Scientist: The target is TrbI, a type-F conjugative transfer system protein from Enterobacteriaceae: MATFILVSQLVMTMAGWGYLKVTTPEIVVFDMKGTIDLFKEQSARQSLDEEKAQRLTRRFNTALTDSLGDWQSSHNAILLVKPAVISEQTDITQEIRADIARRMQEGQ

The starting nanobody, numbered sequentially along its chain, is: QVQLVESGGGLAQAGGSLRLSCAASGRTLSDYVIAWFRQPPGKEREFVAAGSWSEGYTYYADSVKGRFTISRDNAKNTVYLQMNSLKPEDTAVYYCAATLILFPADEDDFEYWGQGTQVTVSS

Here is the predicted structure of the unmutated complex.
């Protein structure tokens, strides 16, 4: 009798723990402003004609949106922008910037 | 005024490895995005790998991710492409290219190009 009750408590505890682990979102931060500013700065580095600049801007906006969306779909996560967060959160900025760059190259 | 020279190409067996080098002269590569492209026989040139050392990231085409690694030696002003687990599909002329654009989208965004080095992978 006592053994059955103890085992039942352990199973329910482990099930509850597993449920919380799967359903608890991770909090990550992304430097949105810094990333957009970095993209804007590239025109100053190299004179781009207006048509090329518009094309790159559209691709960048799509790549940014898709990268963040796919990251959130792959992870149970709450994504916060950096100015809204005091430190000590996982920062995904470098991973997202690399993915944006990849998407821009592969979008053809 | 940047000149790029590729080297390290040649013949390899499937499953083997090669390391390509892209040596730069004229200016340091620290502000540049450096990319490797390849042109397989009878096909259009395609993106392989790139790195931005000012921003600290690298990225790869899906077809080479996990097998190829891009790296840099600042002292030699040289970028490397380590190619492991080579496949016959990797047979191509490999080109090194450089740009100041931080998020380039296509070949037109790259200002400087090397002359290319042939890589042949036999089965």
């Amino acid at each position: 009798m006592a053994t059955f009750i103890l085992v039942s408590q352990l199973v329910m505890t482990m099930a509850g723990w597993g449920y919380l682990k799967v359903t608890t979102p991770e909090i990550v931060v992304f430097d949105m402003k810094g990333t957009i500013d970095l993209f804007k700065e590239q025109s100053a580095r190299q004179s781009l004609d207006e048509e090329k600049a518009q094309r790159l801007t559209r691709r960048f906006n799509t790549a940014l949106t898709d990268s963040l969306g796919d990251w959130q779909s792959s992870h149970n996560a709450i994504l916060l922008v950096k100015p809204a967060v005091i430190s000590e959160q996982t920062d995904i900025t470098q991973e997202i910037r690399a993915d944006i760059a990849r998407r821009m190259q592969e979008g053809q | 005024q940047v000149q790029l020279v590729e080297s390290g190409g040649g013949l390899a067996q499937a499953g083997g490895s090669l390391r390509l080098s892209c040596a730069a002269s004229g200016r340091t590569l620290s502000d540049y995005v450096i990319a490797w492209f390849r042109q397989p026989p009878g096909k259009e040139r395609e993106f392989v790998a790139a790195g931005s050392w000012s921003e600290g990231y690298t990225y790869y085409a899906d077809s080479v991710k996990g097998r190829f690694t891009i790296s840099r030696d600042n002292a030699k002003n040289t970028v490397y492409l380590q190619m492991n687990s080579l496949k016959p599909e990797d047979t191509a002329v490999y080109y090194c290219a450089a740009t100041l654009i931080l998020f380039p989208a296509d070949e037109d965004d790259f200002e400087y190009w090397g002359q290319g080095t042939q890589v042949t992978v036999s089965s």

Colleague: All structures and binding changes here are computed predictions, not measurements.

Scientist: Suppose the binder gets L29I and L100N. L29 in CDR1 has no lasting target contact, while the backbone of L100 in CDR3 hydrogen-bonds to target R45. What happens to binding?

Colleague: Probably little change, so the parent sequence stays. I29 makes no lasting contact either, and N100 keeps the bond, presumably because a backbone contact asks little of the side chain.

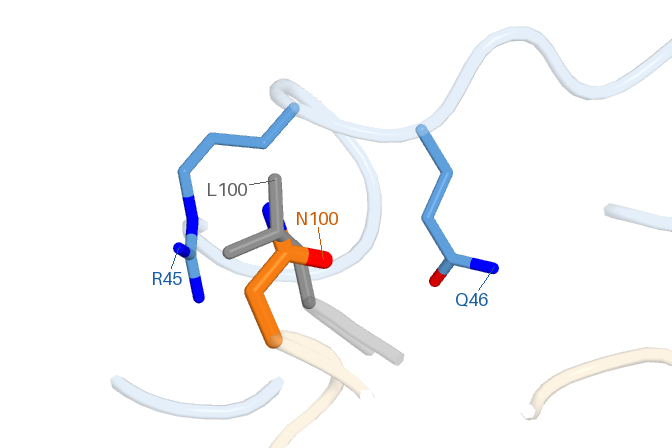
L100N near target R45 and Q46, with the old side chain gray, the new one orange and target residues blue. The close-ups each come from a single predicted structure, whose polar contacts are dashed; the description keeps to bonds found in a majority of the models.

Scientist: In CDR3, T99 hydrogen-bonds to target Q46, and F103 nestles among target L38, F39, F60, I100, A101 and M104. Is the T99I, F103R mutant worse than the parent sequence?

Colleague: Yes, it is predicted to be far worse, with no reliable binding arrangement. Burying charged arginine in that hydrophobic pocket is probably costly, though isoleucine also cannot make threonine's hydrogen bond.

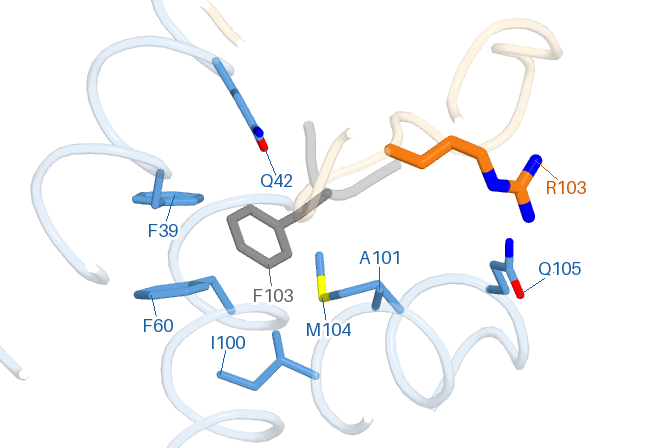
F103R with target F39, F60, I100 and M104.

Scientist: Are L102W and D108N likely to hurt? In CDR3, L102 lies against target L38 and R45, and D108 has a backbone hydrogen bond to target K52.

Colleague: Yes, they likely hurt badly, and the model cannot place the binder with confidence. Tryptophan may be too bulky, but the lost charge at 108 could also matter.

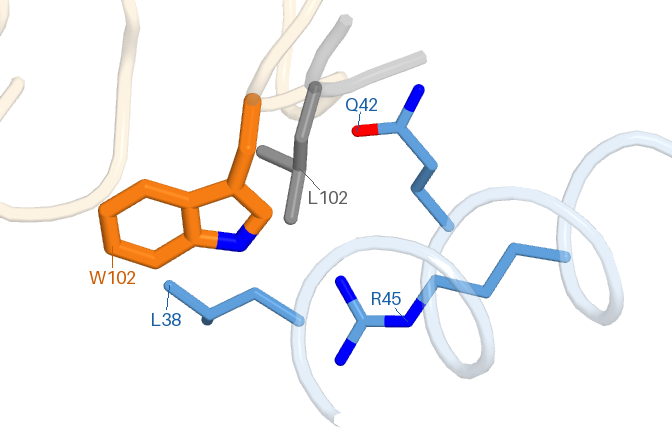
L102W with target L38, Q42 and R45.

Scientist: Suppose that same leucine changes by L102Y, along with E107L at a CDR3 position without lasting target contact. What then?

Colleague: Binding would likely improve, and this becomes the parent sequence. Y102 keeps the leucine's contacts, including a backbone bond to target Q42, and adds hydrogen bonds to target E41 and R45. A hydroxyl-bearing ring plausibly suits this partly greasy, partly charged patch. L107 stays clear of the target, though it may contribute indirectly.

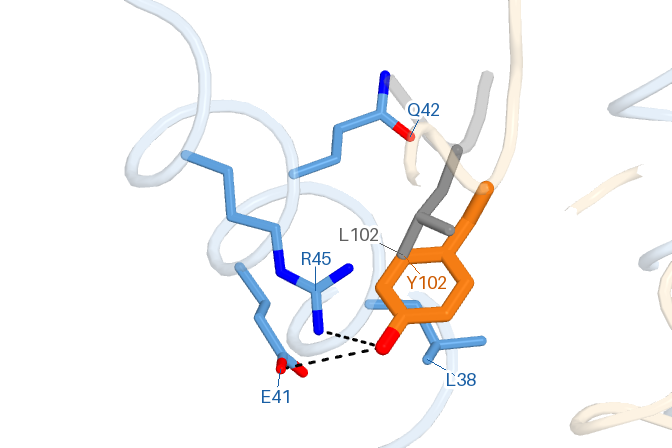
L102Y with target L38, E41, Q42 and R45.

Scientist: Binder L29 is off the interface, and P104 in CDR3 only grazes target A101, M104 and Q105. Is the L29S, P104S mutant worse?

Colleague: Yes, far worse in the prediction, with no dependable docking. Direct contacts explain little here. Proline may brace CDR3, and leucine may support the fold of CDR1.

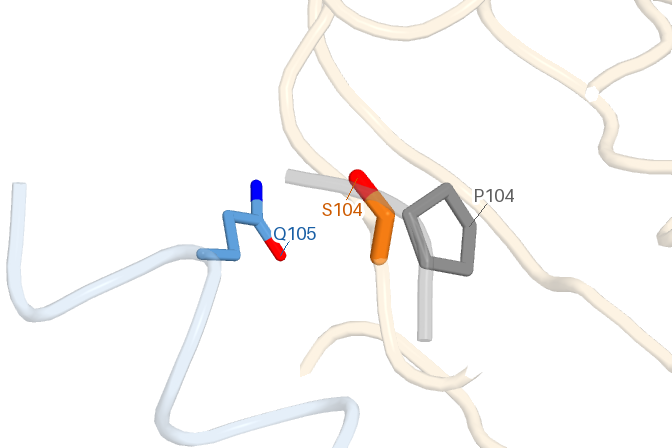
P104S beside target Q105.

Scientist: Would Y57D and D106S harm the interaction? Y57 in CDR2 rests on target R97 and A98, while D106 in CDR3 brushes target K52 and Q105.

Colleague: Yes, severe harm is expected, and no convincing complex emerges. Aspartate probably cannot replace the ring's broad surface, and serine removes a negative charge near the target's lysine.

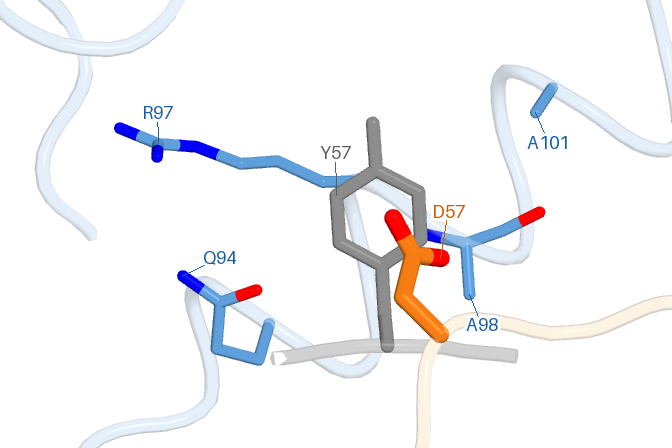
Y57D with target R97 and A98.

Scientist: Suppose we use Y57F and Y59F. Binder Y57 has those same contacts, and its CDR2 neighbor Y59 lies against target A101 and R102. How does binding respond?

Colleague: It would probably weaken. Both rings keep their partners, and F59 also reaches target A98, so the contacts don't explain the loss. The hydroxyls may suit a site bordered by arginines and water.

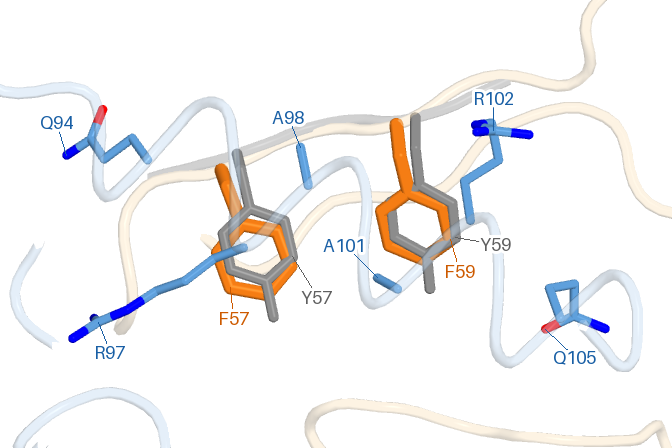
Y57F and Y59F with target R97, A98, A101 and R102.

Scientist: T58 in CDR2 just skims target A98, and binder Y102 engages target L38, E41 and R45. Is the T58N, Y102Q mutant worse?

Colleague: No, it is predicted to be about equivalent, and the parent sequence stays. N58 remains peripheral, while Q102 keeps only the backbone bond to target Q42. The tyrosine's extra contacts therefore seem dispensable in this pairing.

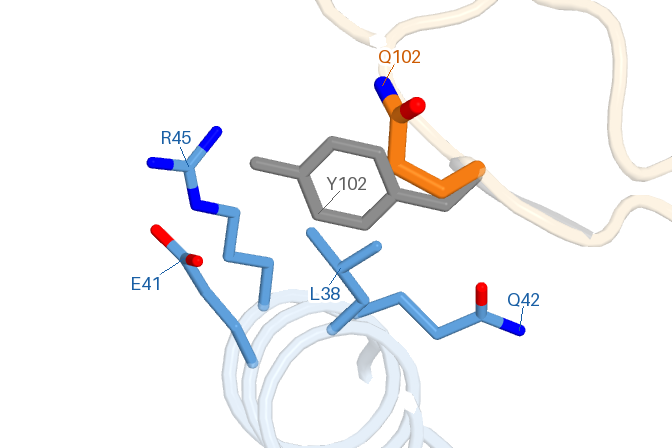
Y102Q with target L38, E41, Q42 and R45.

Scientist: Are L100N and D108E likely to hurt? Binder L100 bonds to target R45 through its backbone, and D108 now has no persistent contact.

Colleague: No, they should help according to the model, and both enter the parent sequence. N100 keeps its bond, E108 forms a salt bridge with target K52, and binder D109 gains a hydrogen bond to target Q46. Glutamate's longer reach is a plausible reason, since an earlier mutant containing L100N changes little, but neither change is isolated.

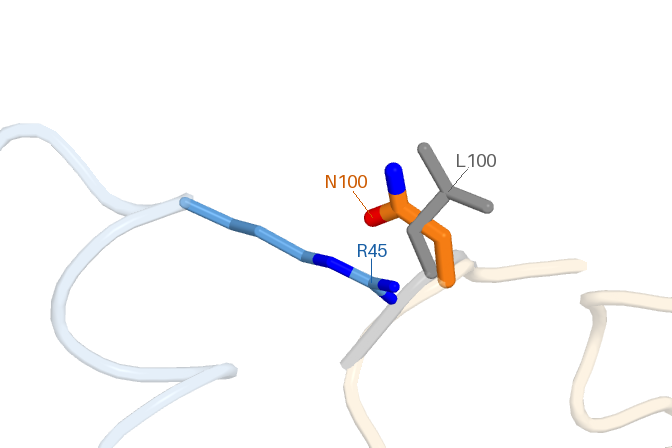
L100N beside target R45.

Scientist: Suppose Y102L and E108D restore the starting residues, where tyrosine engages target L38, E41 and R45 and glutamate pairs with target K52. What happens?

Colleague: Binding would probably weaken. L102 retains target L38 and the backbone bond to Q42 but loses E41 and R45, and D108 loses the salt bridge. Since glutamine seems tolerated at 102, the shorter acid may account for part of the decline.

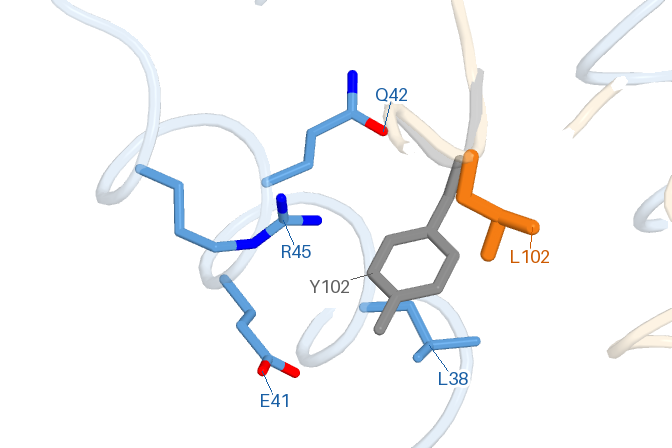
Y102L with target L38, E41, Q42 and R45.

Scientist: Binder Y59 now covers target A98, A101 and R102, and binder Y102 sits by target L38, E41 and R45. Is the Y59W, Y102D mutant worse?

Colleague: Yes, it is predicted to be worse. W59 adds a hydrogen bond to target Q105, and D102 makes a salt bridge with target R45, but the tyrosine's packing at 102 is gone. Target E41 may also repel the aspartate, so new polar contacts need not mean a net gain.

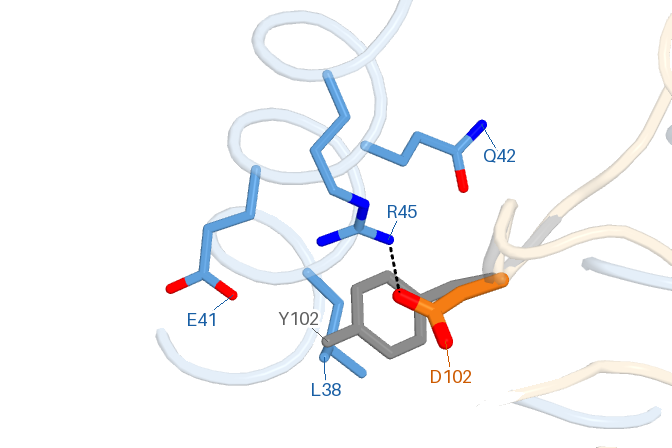
Y102D with target L38, E41, Q42 and R45.

Scientist: Would N100Q and P104Q impair binding? Binder N100 has its backbone bond to target R45, and P104 lightly meets target A101, M104 and Q105.

Colleague: Yes, likely by a large margin. Q100 keeps the bond and leans on target R45, while Q104 reaches target L56, R59 and Q108. However, binder Y102 loses target E41, and binder E55 loses target L38. As in the serine mutant, removing proline may unsettle the loop.

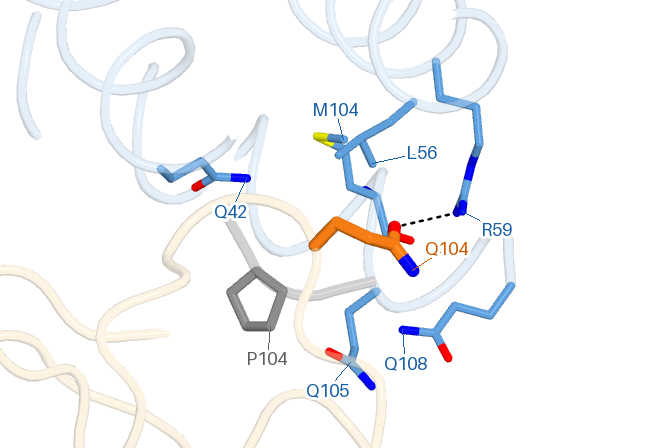
P104Q with target L56, R59 and Q108.

Scientist: Suppose we introduce Y59K and D109Y. Binder Y59 spans target A98, A101 and R102, and D109 in CDR3 hydrogen-bonds to target Q46. What follows?

Colleague: Binding would probably weaken greatly, with the binder docked differently. K59 only skirts target Q105 and E106, and Y109 lies against target L48. Lysine lacks a flat face and may be unwelcome near target R102, though added bulk at 109 could also drive the shift.

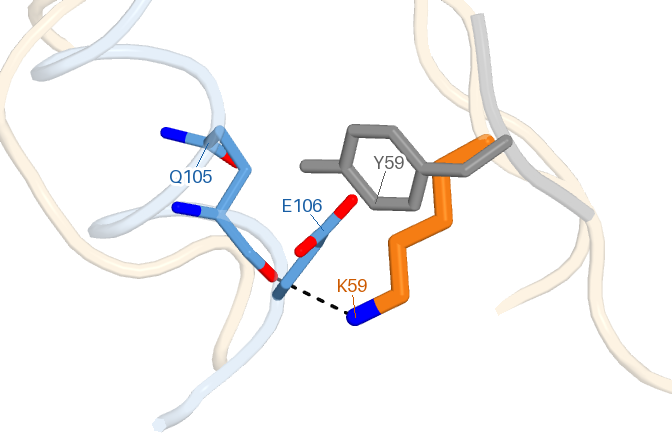
Y59K near target Q105 and E106, with the old binder laid onto the new pose.

Scientist: E55 in CDR2 touches target L38, bonds through its backbone to Q94 and forms a salt bridge with R97. A105 in CDR3 rests on target M104. Is the E55R, A105P mutant worse?

Colleague: Yes, far worse by prediction, with no trustworthy placement. Arginine would face the like charge of target R97, and proline may distort CDR3.

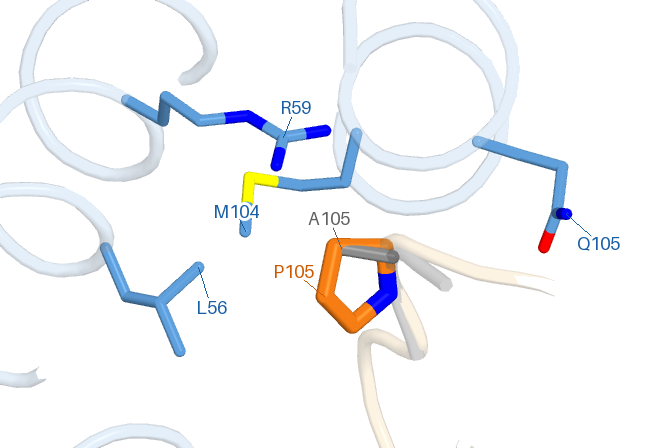
A105P with target L56, R59, M104 and Q105.

Scientist: Are Y59F and F110D likely to hurt? Binder Y59 lies over target A98, A101 and R102, while F110 in CDR3 hardly contacts target Q105.

Colleague: Yes, a steep loss is expected, and the complex becomes uncertain. The earlier mutant with Y59F keeps its contacts, so suspicion falls on F110D. That phenylalanine may support the loop from within the nanobody.

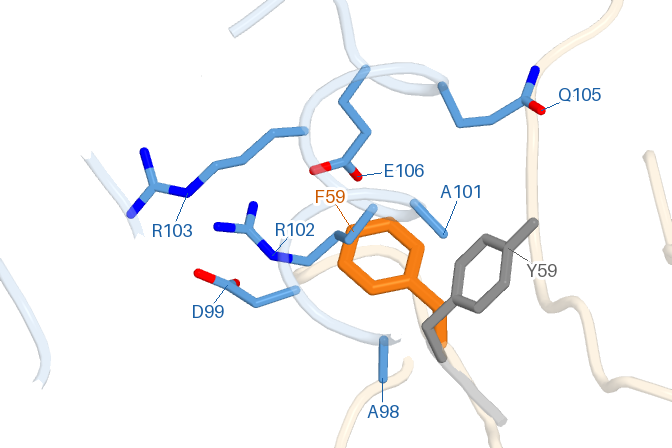
Y59F near target A98, A101 and R102, with the mutant laid onto the earlier design's pose.

Scientist: Suppose we pair F103L with F110N. Binder F103 fills the pocket around target F39, F60 and I100, and F110 grazes target Q105. What happens to binding?

Colleague: It would probably weaken sharply, again without a reliable arrangement. Leucine may underfill the pocket, while a polar residue at 110 may undermine the loop. Their effects cannot be separated.

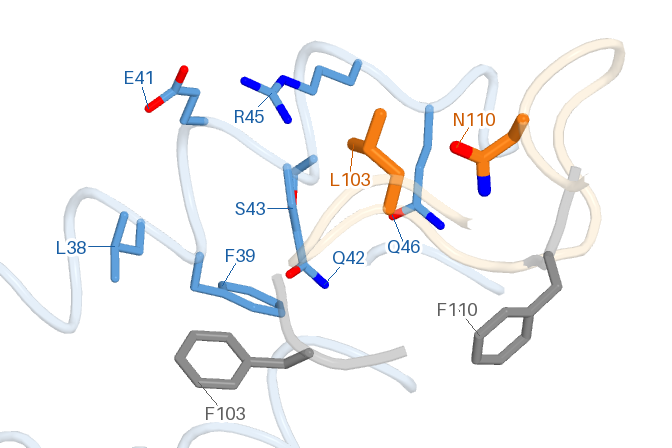
F103L and F110N near target L38, F39 and Q42, with the mutant laid onto the earlier design's pose.

Scientist: Binder L29 has no lasting target contact, and D109 hydrogen-bonds to target Q46. Is the L29I, D109S mutant worse?

Colleague: No, it is predicted to be better, and becomes the parent sequence. I29 stays off the interface and S109 only brushes target Q46, so the contacts don't account for the gain. Perhaps serine eases charge crowding in an acidic loop, though L29I could contribute too.

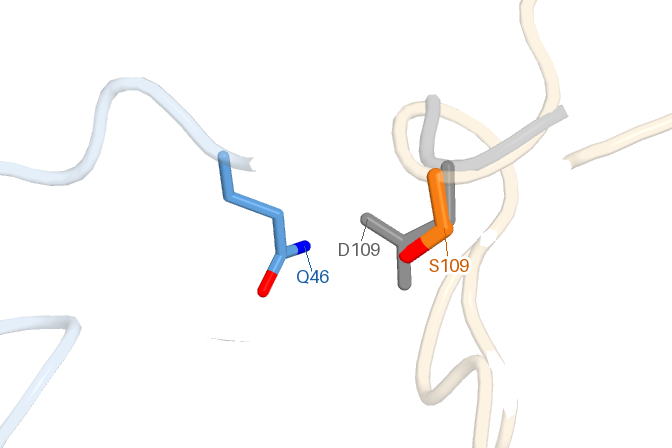
D109S beside target Q46.

Scientist: Would Y57F and D106L hurt? Binder Y57 rests on target R97 and A98, and D106 now forms a salt bridge with target K52.

Colleague: Yes, they likely hurt. F57 keeps its partners and adds target A101, while L106 merely lies against target K52. Losing the charge pair is a plausible cost, but both mutants containing Y57F decline, so the hydroxyl may matter too.

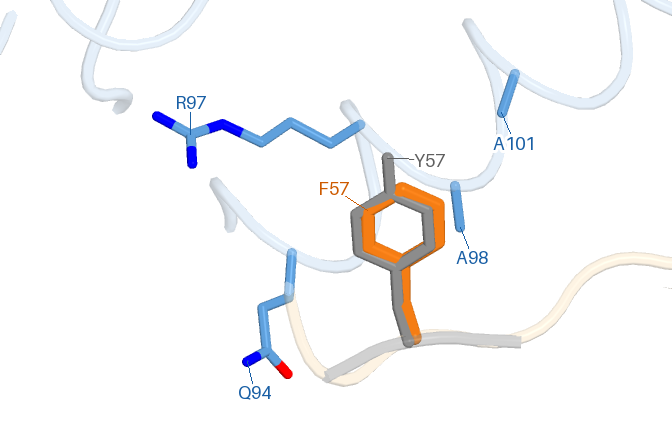
Y57F with target Q94, R97, A98 and A101.

Scientist: Which design comes out best overall?

Colleague: The one carrying L29I, L100N, L102Y, E107L, D108E and D109S. It is predicted to bind far better than the start, with a confidently modelled interface: QVQLVESGGGLAQAGGSLRLSCAASGRTISDYVIAWFRQPPGKEREFVAAGSWSEGYTYYADSVKGRFTISRDNAKNTVYLQMNSLKPEDTAVYYCAATNIYFPADLESFEYWGQGTQVTVSS

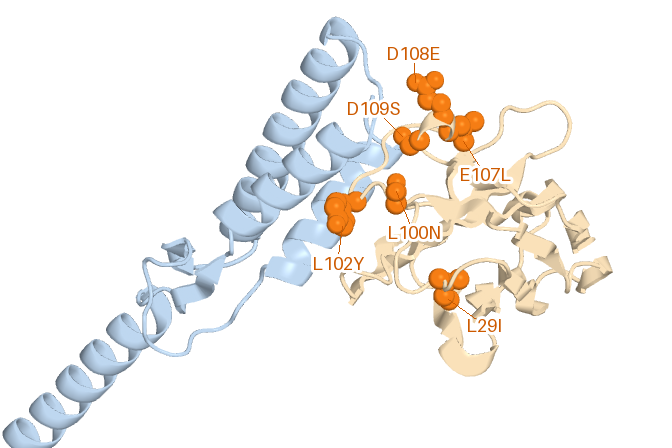
The whole final complex, with the target pale blue, the binder pale orange and side chains that differ from the start as orange spheres.

Scientist: What does this target want from a binder?

Colleague: The predictions favor a hydrophobic aromatic anchor, binder F103, in the pocket formed by target L38, F39, F60, I100 and A101. Beside it, the CDR3 backbone bonds to target Q42 and R45. Tyrosine suits binder position 102, though glutamine appears tolerated. In CDR2, tyrosines at 57 and 59 cover the target helix from R97 to R102. Acids are favored opposite the target's positive charges, with binder E55 facing R97 and binder D106 and E108 facing K52, while a small serine serves at 109.

Because the changes come in pairs, individual blame remains uncertain. Still, the predictions argue against positive charges at binder positions 55, 59 and 103, tryptophan or aspartate at 102, and bulk at 109. They also favor keeping binder P104, F110 and a hydrophobic residue at 29, which make little target contact but may hold the loops in shape.